# A nanobody against a Nonomuraea WD40 repeat protein

The starting design is a nanobody that sits against a WD40 repeat domain-containing protein from Nonomuraea, of which the target may be a single domain.

Target sequence: MRVAKVPGQNSFMVASVALAADGRTVLAGYERGSVLVWDLSRGEQLATLPGHSSWIGGVALSDDGRVAVTISRGSGYVWNLADRRSPVRVGAIPRAGVDGEGLDLSADGRTAMIGGQLWNLSNPARPTLVNPVAKEVDGVSLSSDGQVALTTDGAGSATLWRIADPARPVKVAEVAGVGELDLDYLTMYDVKESPGSQATTRCRQ

Starting design: EVQLVESGGGLVQAGESLRLSCAASGSIANALLVGWYRQPPGKQREGVAAIIVNIITQYAESVKGRFAISKANAKNTVYLQMNSLRPEDTAVYYCKVQIGNRNYWGQGTQVTVSS

The two are predicted to dock like this:
């Protein structure tokens, strides 16, 4: 079976990829600012998301593939992909920088972490910065429900945050000697808040 | 945290072949992107070859027909077979793996092709 080819873009290569939870919608961001929308099950390019002119440092999709965020140096956009063949740019996040800071989006598409910043996308036409959660991050992960975040500093250390109230993020733990963490599993845990001390994580029974 | 270690670089003559390996410390079976990038002397890093969502393969135009990327999930290893090497292929070669929204880079391996 021949699978679809992603076109070469003037000798520049794919830089970032996102896959929706249904395994069908793929975003591919490229070094020169192209972003392509693919239907993986059909092997078909559906559309191009215009407007970025430099390296695509991050792309993200909601679980249903209907909300997308694209980040390049100096620009960030929010997209409505309800019709994947006719994407609509619905919002902008000015001065979003993703190089080494990361991008993640909640399953419903309403919460984003961009670097150490927490953004509300409930009105995607007017993204609002809610809280600068952390500085000097080089990676972020967000639980599917948007209530727990992990920020990393590039030295193998990570900070776990409870952000169920996005106006008041709470540092829960620091993790030294970082292994892989499943934030959705941690969302199921009973996480305790302790001022000035290390929080504990327990499995739910 | 996945660590990536490249190997297989070295000094070769034009027209010869090399195979680069990139060993991952964790599973890469579900990686959204695995790829090879290179930085020639005095130039910016450029993409060489990539596998996207285990299905779509992309090559830089300058290496098509000469290089082949592959991934062995059972060994958590990405390969780059480089045939008919030219002096302009001289570069530090870096492996990249994207798992979910996280990007991992290797430290690089030097490939030098003499005329």
């Amino acid at each position: 079976m021949r699978v679809a080819k992603v076109p070469g873009q003037n000798s520049f290569m794919v830089a970032s990829v996102a896959l929706a939870a249904d395994g069908r919608t793929v975003l591919a961001g490229y070094e020169r600012g192209s972003v392509l929308v693919w239907d993986l099950s059909r092997g078909e390019q559906l559309a191009t998301l215009p407007g970025h002119s430099s390296w695509i440092g991050g792309v993200a999709l909601s679980d249903d593939g209907r909300v997308a965020v694209t980040i390049s140096r100096g620009s960030g956009y929010v997209w409505n992909l309800a019709d994947r063949r006719s994407p609509v740019r619905v919002g902008a996040i000015p001065r979003a920088g993703v190089d080494g800071e990361g991008l993640d989006l909640s399953a419903d598409g309403r919460t984003a972490m961009i670097g150490g910043q927490l953004w509300n996308l409930s009105n995607p036409a007017r993204p609002t910065l809610v809280n600068p959660v952390a500085k000097e991050v080089d990676g972020v992960s967000l639980s599917s429900d948007g209530q727990v975040a992990l920020t990393t500093d590039g030295a193998g250390s990570a900070t776990l945050w409870r952000i169920a109230d996005p106006a008041r993020p709470v540092k829960v733990a620091e993790v030294a000697g970082v292994g892989e963490l499943d934030l959705d599993y941690l969302t199921m845990y009973d996480v305790k808040e302790s001022p000035g001390s290390q929080a504990t994580t327990r499995c739910r029974q | 945290e996945v660590q990536l270690v490249e190997s297989g670089g070295g000094l070769v003559q034009a027209g010869e072949s090399l195979r680069l390996s990139c060993a991952a410390s964790g599973s890469i079976a579900n990686a959204l992107l695995v790829g090879w990038y290179r930085q020639p002397p005095g130039k910016q890093r450029e993409g060489v070859a990539a596998i996207i969502v285990n299905i779509i393969t992309q090559y830089a135009e300058s290496v098509k027909g000469r290089f082949a990327i592959s991934k062995a999930n059972a060994k958590n290893t990405v390969y780059l077979q480089m045939n008919s090497l030219r002096p302009e292929d001289t570069a530090v070669y870096y492996c990249k793996v994207q798992i979910g929204n996280r990007n991992y880079w290797g430290q690089g391996t030097q490939v030098t092709v003499s005329s």

Numbering runs sequentially along each chain, without an antibody scheme. All structures and binding effects here are a model's informed guesses, and none is measured.

The binder's L32, L33 and I52 gather around V17 in a target strand, while its V53 and I55 rest on target L40. Binder Y37, Q58, K96 and Q98 hydrogen bond to the target backbone between F12 and V17. In CDR3, N101 bonds to the backbone of target L103 and V140, and R102 bonds to target S141. Every replacement below is in the binder.

## CDR2 and CDR3 along the target strand

Which way does affinity move with T to L at position 57 and Q to E at position 58?

Prediction: Upward, and both replacements carry forward. Q58 lies against target M13 and bonds to the backbone of F12 and V14; E58 instead meets the ring of target Y30 and hydrogen bonds to it. A carboxylate is a good partner for a tyrosine hydroxyl. L57 brushes target M1, R2 and V3, where threonine has no steady contact. Either change may contribute.

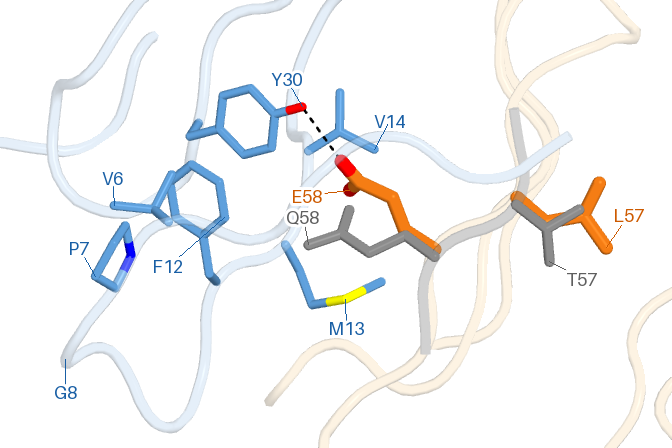
Q to E at position 58 and T to L at position 57 near target F12, M13, V14 and Y30, with old side chains gray, new ones orange and target residues blue. Here and below, any dashes link polar atoms that lie close in one sampled model; some don't hold up in repeat predictions, and the text doesn't count them.

Does combining E to Y at position 58 with Q to W at position 98 damage binding?

Prediction: It does, severely. The best design so far bonds E58 to target Y30 and Q98 to the backbone of target V17. With two large rings in their place, the model cannot settle on a reliable pose, so there are no new contacts to interpret.

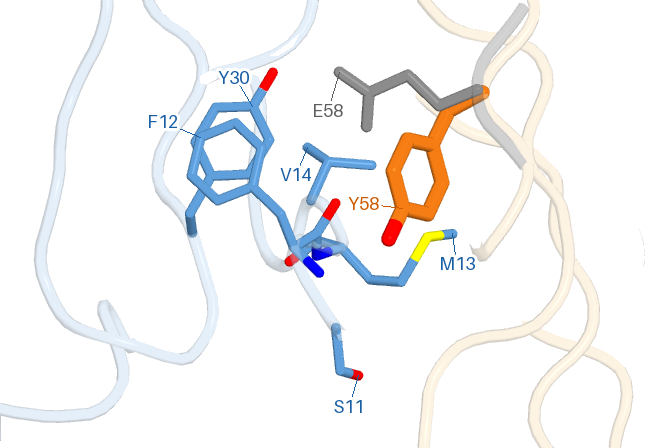
E to Y at position 58, overlaid on the earlier pose beside target F12, M13 and Y30.

With G to K at position 100, is the design a stronger binder, weaker, or unchanged?

Prediction: Stronger, and K100 joins the best design so far. Glycine and lysine both only graze target V17, so the contacts leave the gain unexplained.

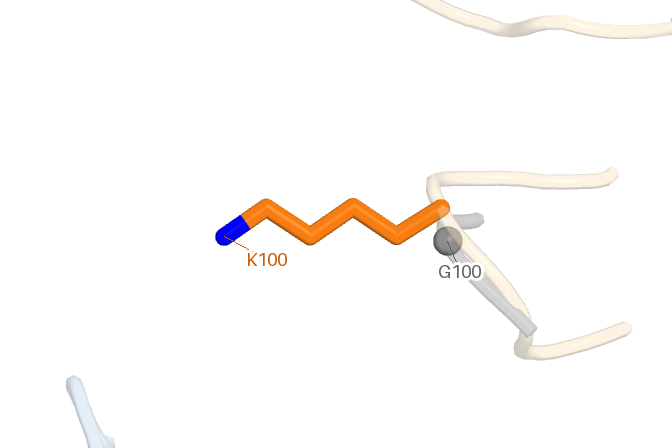
G to K at position 100, with no target residue near enough to draw.

## CDR1 and CDR2 at the hydrophobic patch

Where does affinity go with L to I at position 32, I to R at position 51, E to N at position 58 and R to K at position 102?

Prediction: Sharply downward. L32 covers target V17, A18 and L19, but I32 reaches only V17. N58 gives up target Y30 for M13 and the V14 backbone. K102 loses arginine's faint contacts, and position 51 has no steady partner either way. Binder L33 also leaves target V14. The thinner packing and lost Y30 bond plausibly outweigh a new bond from the binder's G47 backbone to target E31.

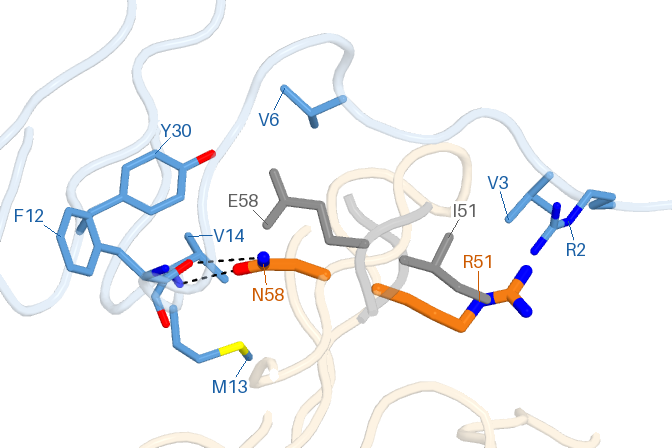
E to N at position 58 and I to R at position 51, with target M13, V14 and Y30.

Is binding harmed by L to F at position 32, N to L at position 54, I to Y at position 55 and I to L at position 56?

Prediction: It is; binding suffers. F32 retains leucine's partners, while L54 loses a slight touch on target M1. Y55 lets go of target V3 but stays on L40 and bonds to its backbone. Position 56 keeps target W38 and trades V6 for L40. These modest exchanges point to no clear cause.

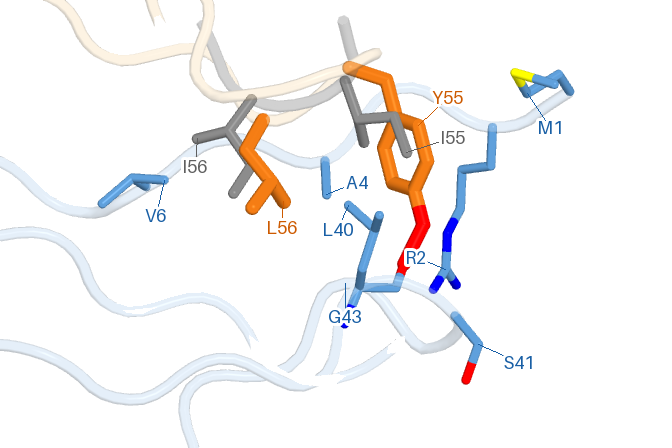
I to Y at position 55 and I to L at position 56, near target V6 and L40.

Do L to M at position 32 and Q to Y at position 98 make a stronger binder, a weaker one, or neither?

Prediction: A much weaker one. M32 keeps target V17 and L19 but misses A18. Y98 lies against target S16 and V17 without glutamine's backbone bond. The pose shifts, and binder L33 comes off V17. A ring may fit poorly where a slim amide meets the strand, though methionine could share the cost.

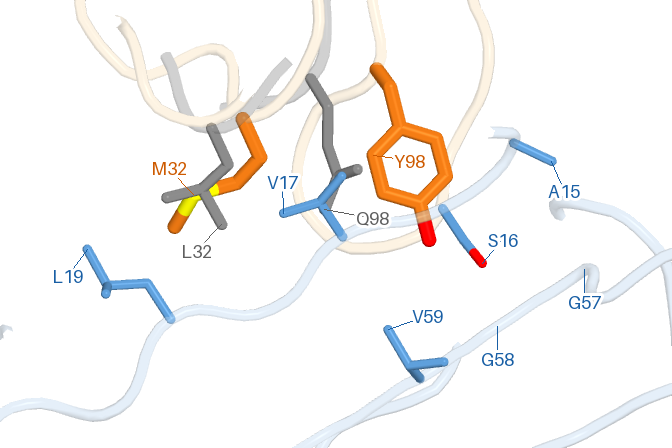
Q to Y at position 98 and L to M at position 32, beside target S16, V17 and L19.

In which direction do I to V at position 55 and E to S at position 58 move affinity?

Prediction: Downward. V55 holds target L40 but no longer reaches V3. S58 merely skims target V6 and M13, and is probably too short to supply glutamate's bond to Y30.

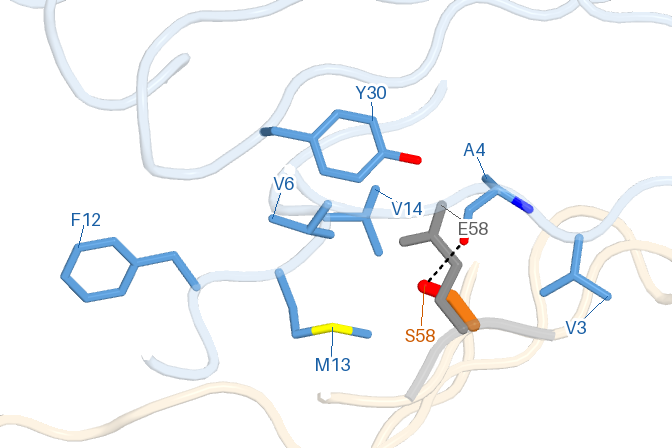
E to S at position 58, with target V6, M13 and Y30.

Does binding suffer with L to F at position 33, N to S at position 54, I to T at position 55 and R to P at position 102?

Prediction: It does, badly. F33 adds target A15 to leucine's V14 and V17, but its neighbors lose ground: binder L32 leaves target L19, K96 loses its bond to A15, and Q98 stops packing against V17. The ring may be crowding them. Meanwhile, S54 still grazes target M1, T55 keeps only L40, and P102 has no steady contact, so the cause remains uncertain.

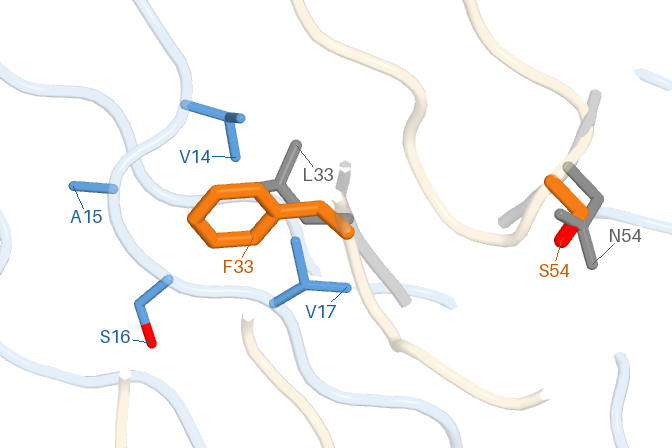
L to F at position 33 and N to S at position 54, with target V14 through V17.

## The CDR2 and CDR3 loops

Is the design stronger, weaker or unchanged with V to A at position 53, N to D at position 54, N to I at position 101 and R to P at position 102?

Prediction: Far weaker. N101 bonds to the backbone of target L103 and V140 and rests on D104. Isoleucine's side chain cannot hydrogen bond and only leans on V140, a plausible reason for the loss and for an accompanying shift in pose. A53 keeps target L40 but drops V26, while positions 54 and 102 remain marginal contacts.

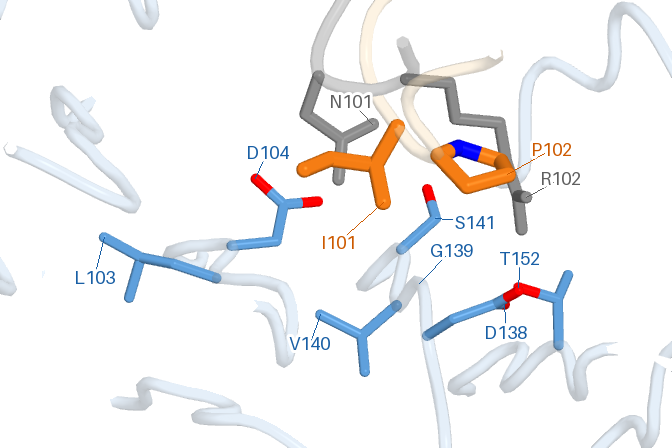
N to I at position 101 and R to P at position 102, near target L103, D104 and V140.

Which way does affinity go with V to Y at position 53, N to L at position 54, L to W at position 57 and N to V at position 103?

Prediction: Steeply downward. Y53 stays on target L40 and swaps V26 for L19. W57 lies against target R2, as leucine does in the best design so far. L54 still brushes target M1, and V103 loses a faint touch on A15. The added bulk may be unwelcome, but the contacts explain little.

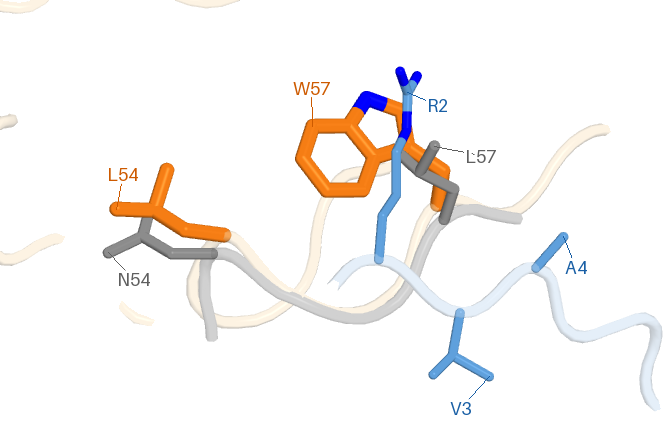
L to W at position 57 and N to L at position 54, with target R2, V3 and A4.

Does E to Y at position 58, on its own, damage binding?

Prediction: It does, heavily. Tyrosine abandons target Y30 for F12 and M13, bonding to the F12 backbone, and binder L33 loses target V17. New contacts from binder A50, I56 and L57 do not compensate. This isolated replacement suggests that glutamate's pairing with Y30 is worth more than extra packing nearby.

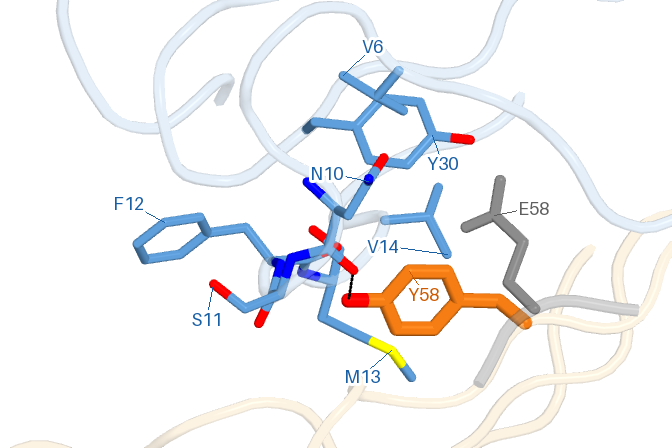
E to Y at position 58, among target F12, M13 and Y30.

Do A to S at position 29, V to A at position 53, I to V at position 55 and K to R at position 100 give a stronger binder, a weaker one, or no change?

Prediction: A stronger one, and all four carry forward. Where lysine only grazes target V17, R100 forms a salt bridge with target D104, an acid well suited to its guanidinium group. A53 and V55 shed target V26 and V3 but keep L40, which binder I56 now joins. V55 also gains a backbone-to-backbone bond with target R2. Position 29 stays clear of the target. The salt bridge is an appealing explanation, but no design isolates it.

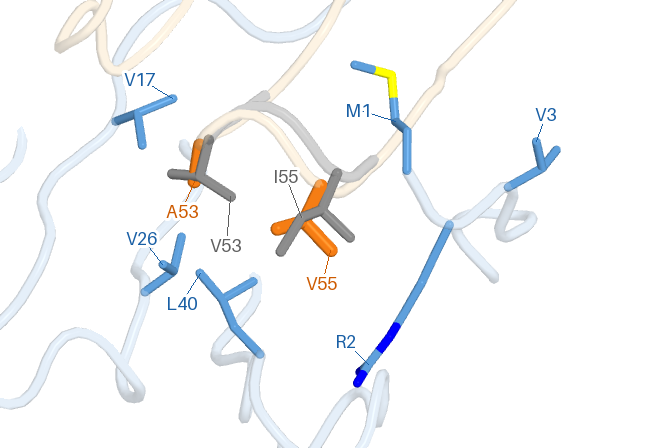
I to V at position 55 and V to A at position 53, near target R2, V3, V26 and L40.

## The target's N-terminus and neighboring strands

Where does affinity move with L to I at position 57?

Prediction: Essentially nowhere, so leucine stays. In the best design so far, L57 rests on target M1 and V3; I57 only brushes V3 and A4. Binder E58 picks up target A4, and R102 loses a bond to target T152. Close packing at position 57 appears dispensable.

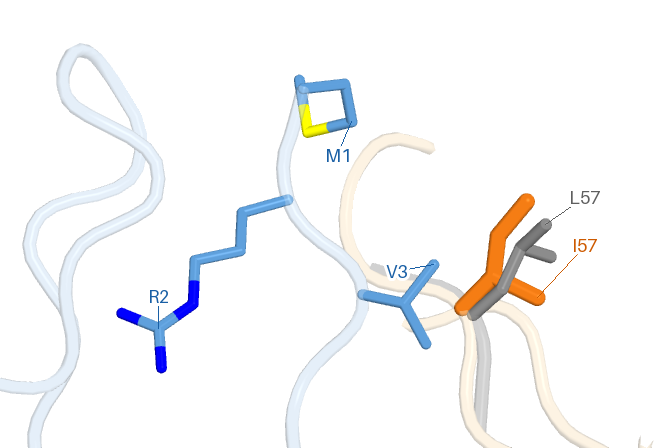
L to I at position 57, beside target M1, R2 and V3.

Is binding hurt by V to A at position 55 and I to L at position 56?

Prediction: No; it is about stable, and neither is kept. A55 retains target L40 without the backbone bond to R2. L56 holds target W38 and L40 and adds R2, while binder L32 loses target A18. The continued hydrophobic cover over W38 and L40 may be enough.

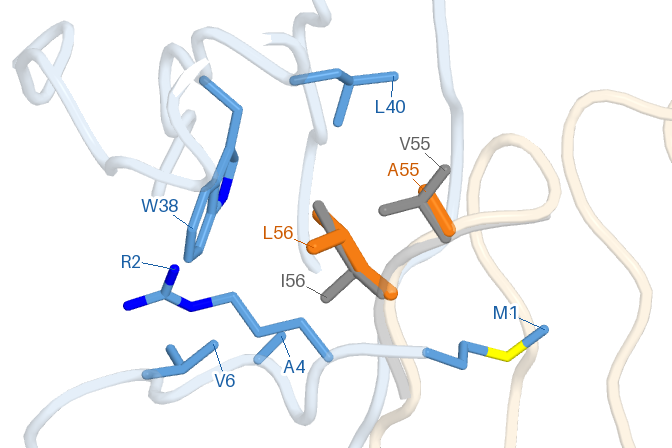
I to L at position 56 and V to A at position 55, with target R2, W38 and L40.

Does K to W at position 96 leave the binder stronger, weaker or unchanged?

Prediction: Much weaker. Lysine donates a hydrogen bond to the backbone of target A15. Tryptophan presses against V14 and A15 without that bond, and binder L57 loses target V3. This spot seems to need a slender donor more than a broad ring.

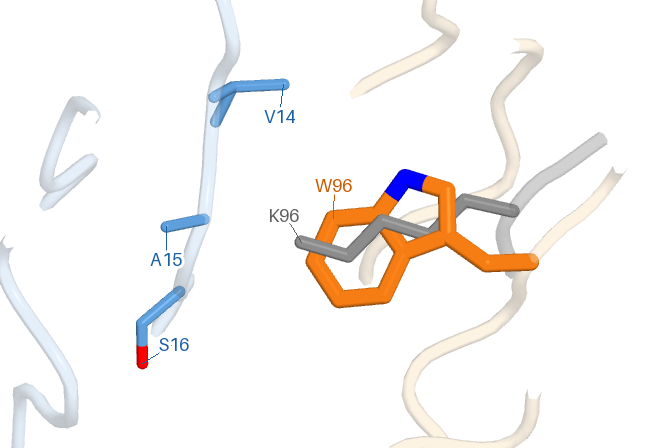
K to W at position 96, against target V14, A15 and S16.

How does affinity move with I to L at position 52?

Prediction: It stays about level, and isoleucine remains. Both isomers contact target V14 and V17, which apparently accept either aliphatic shape. Binder L57 slips off target V3 at no evident cost.

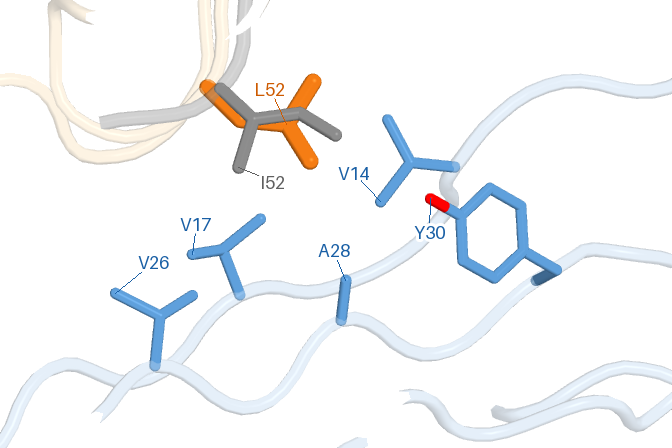
I to L at position 52, near target V14 and V17.

Does V to D at position 55 damage binding?

Prediction: It doesn't; binding is roughly stable, and valine stays. Aspartate still touches target L40 but lacks the backbone bond to R2. That bond therefore seems optional, and the position may be exposed enough to tolerate a charge.

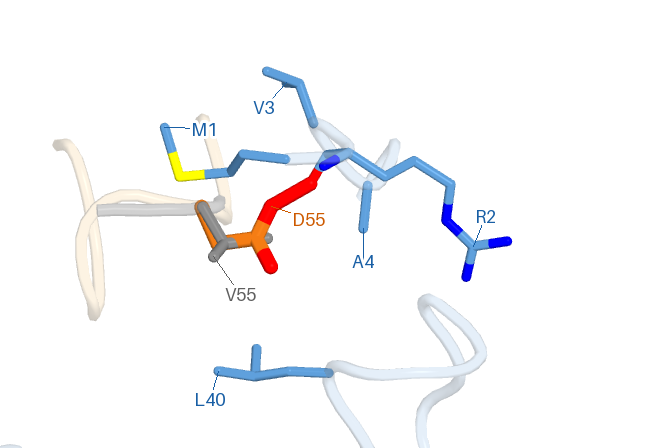
V to D at position 55, with target R2 and L40.

With E to F at position 58, is the binder stronger, weaker or unchanged?

Prediction: Far weaker. Glutamate lies against target V6 and Y30 and bonds to Y30. Phenylalanine keeps V6 and gains F12, and binder Y37 picks up target M13, but the Y30 contact disappears. As with tyrosine, aromatic packing appears a poor substitute.

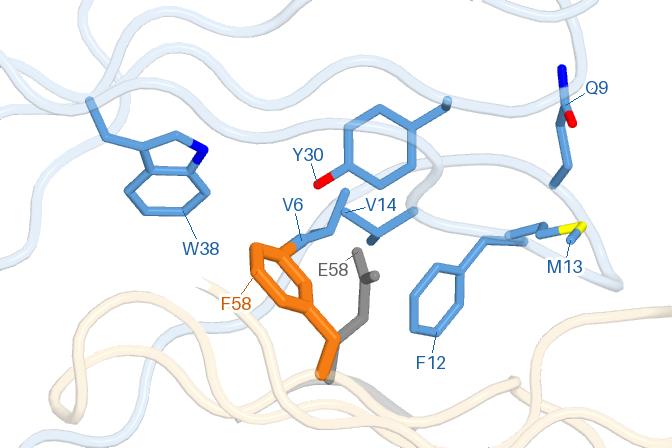
E to F at position 58, among target V6, F12 and Y30.

## The interface as a whole

The best design overall carries S29, A53, V55, L57, E58 and R100. It is predicted to bind far better than the start, with a confidently modelled interface.

Final design: EVQLVESGGGLVQAGESLRLSCAASGSISNALLVGWYRQPPGKQREGVAAIIANVILEYAESVKGRFAISKANAKNTVYLQMNSLRPEDTAVYYCKVQIRNRNYWGQGTQVTVSS

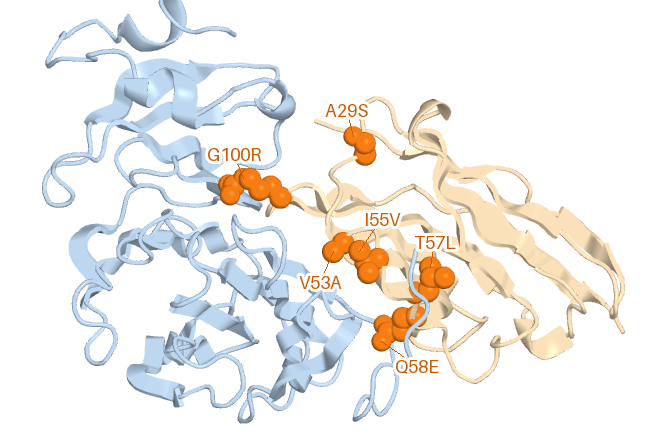
The final complex, with the target pale blue, the binder pale orange and side chains that differ from the start as orange spheres.

The predictions favor aliphatic packing combined with well-placed polar groups. Binder L32, L33 and I52 cover the target's V14 to L19 stretch, with leucine equally acceptable at 52. Binder A53, V55 and I56 cover target L40, and I56 also reaches W38. Positions 55 and 57 allow some variation.

Among polar contacts, single replacements give the clearest support to binder E58, paired with target Y30, and K96, bonded to the A15 backbone. Combined replacements suggest keeping Q98 for the target V17 backbone, N101 for the L103 and V140 backbone, and R100 for D104. Binder Y37 holds the V14 backbone, though no design replaces it.

The predictions most clearly disfavor aromatic rings at binder positions 58 and 96, and probably at 98. On this target, trading those hydrogen bonds for bulk goes with weaker predicted binding.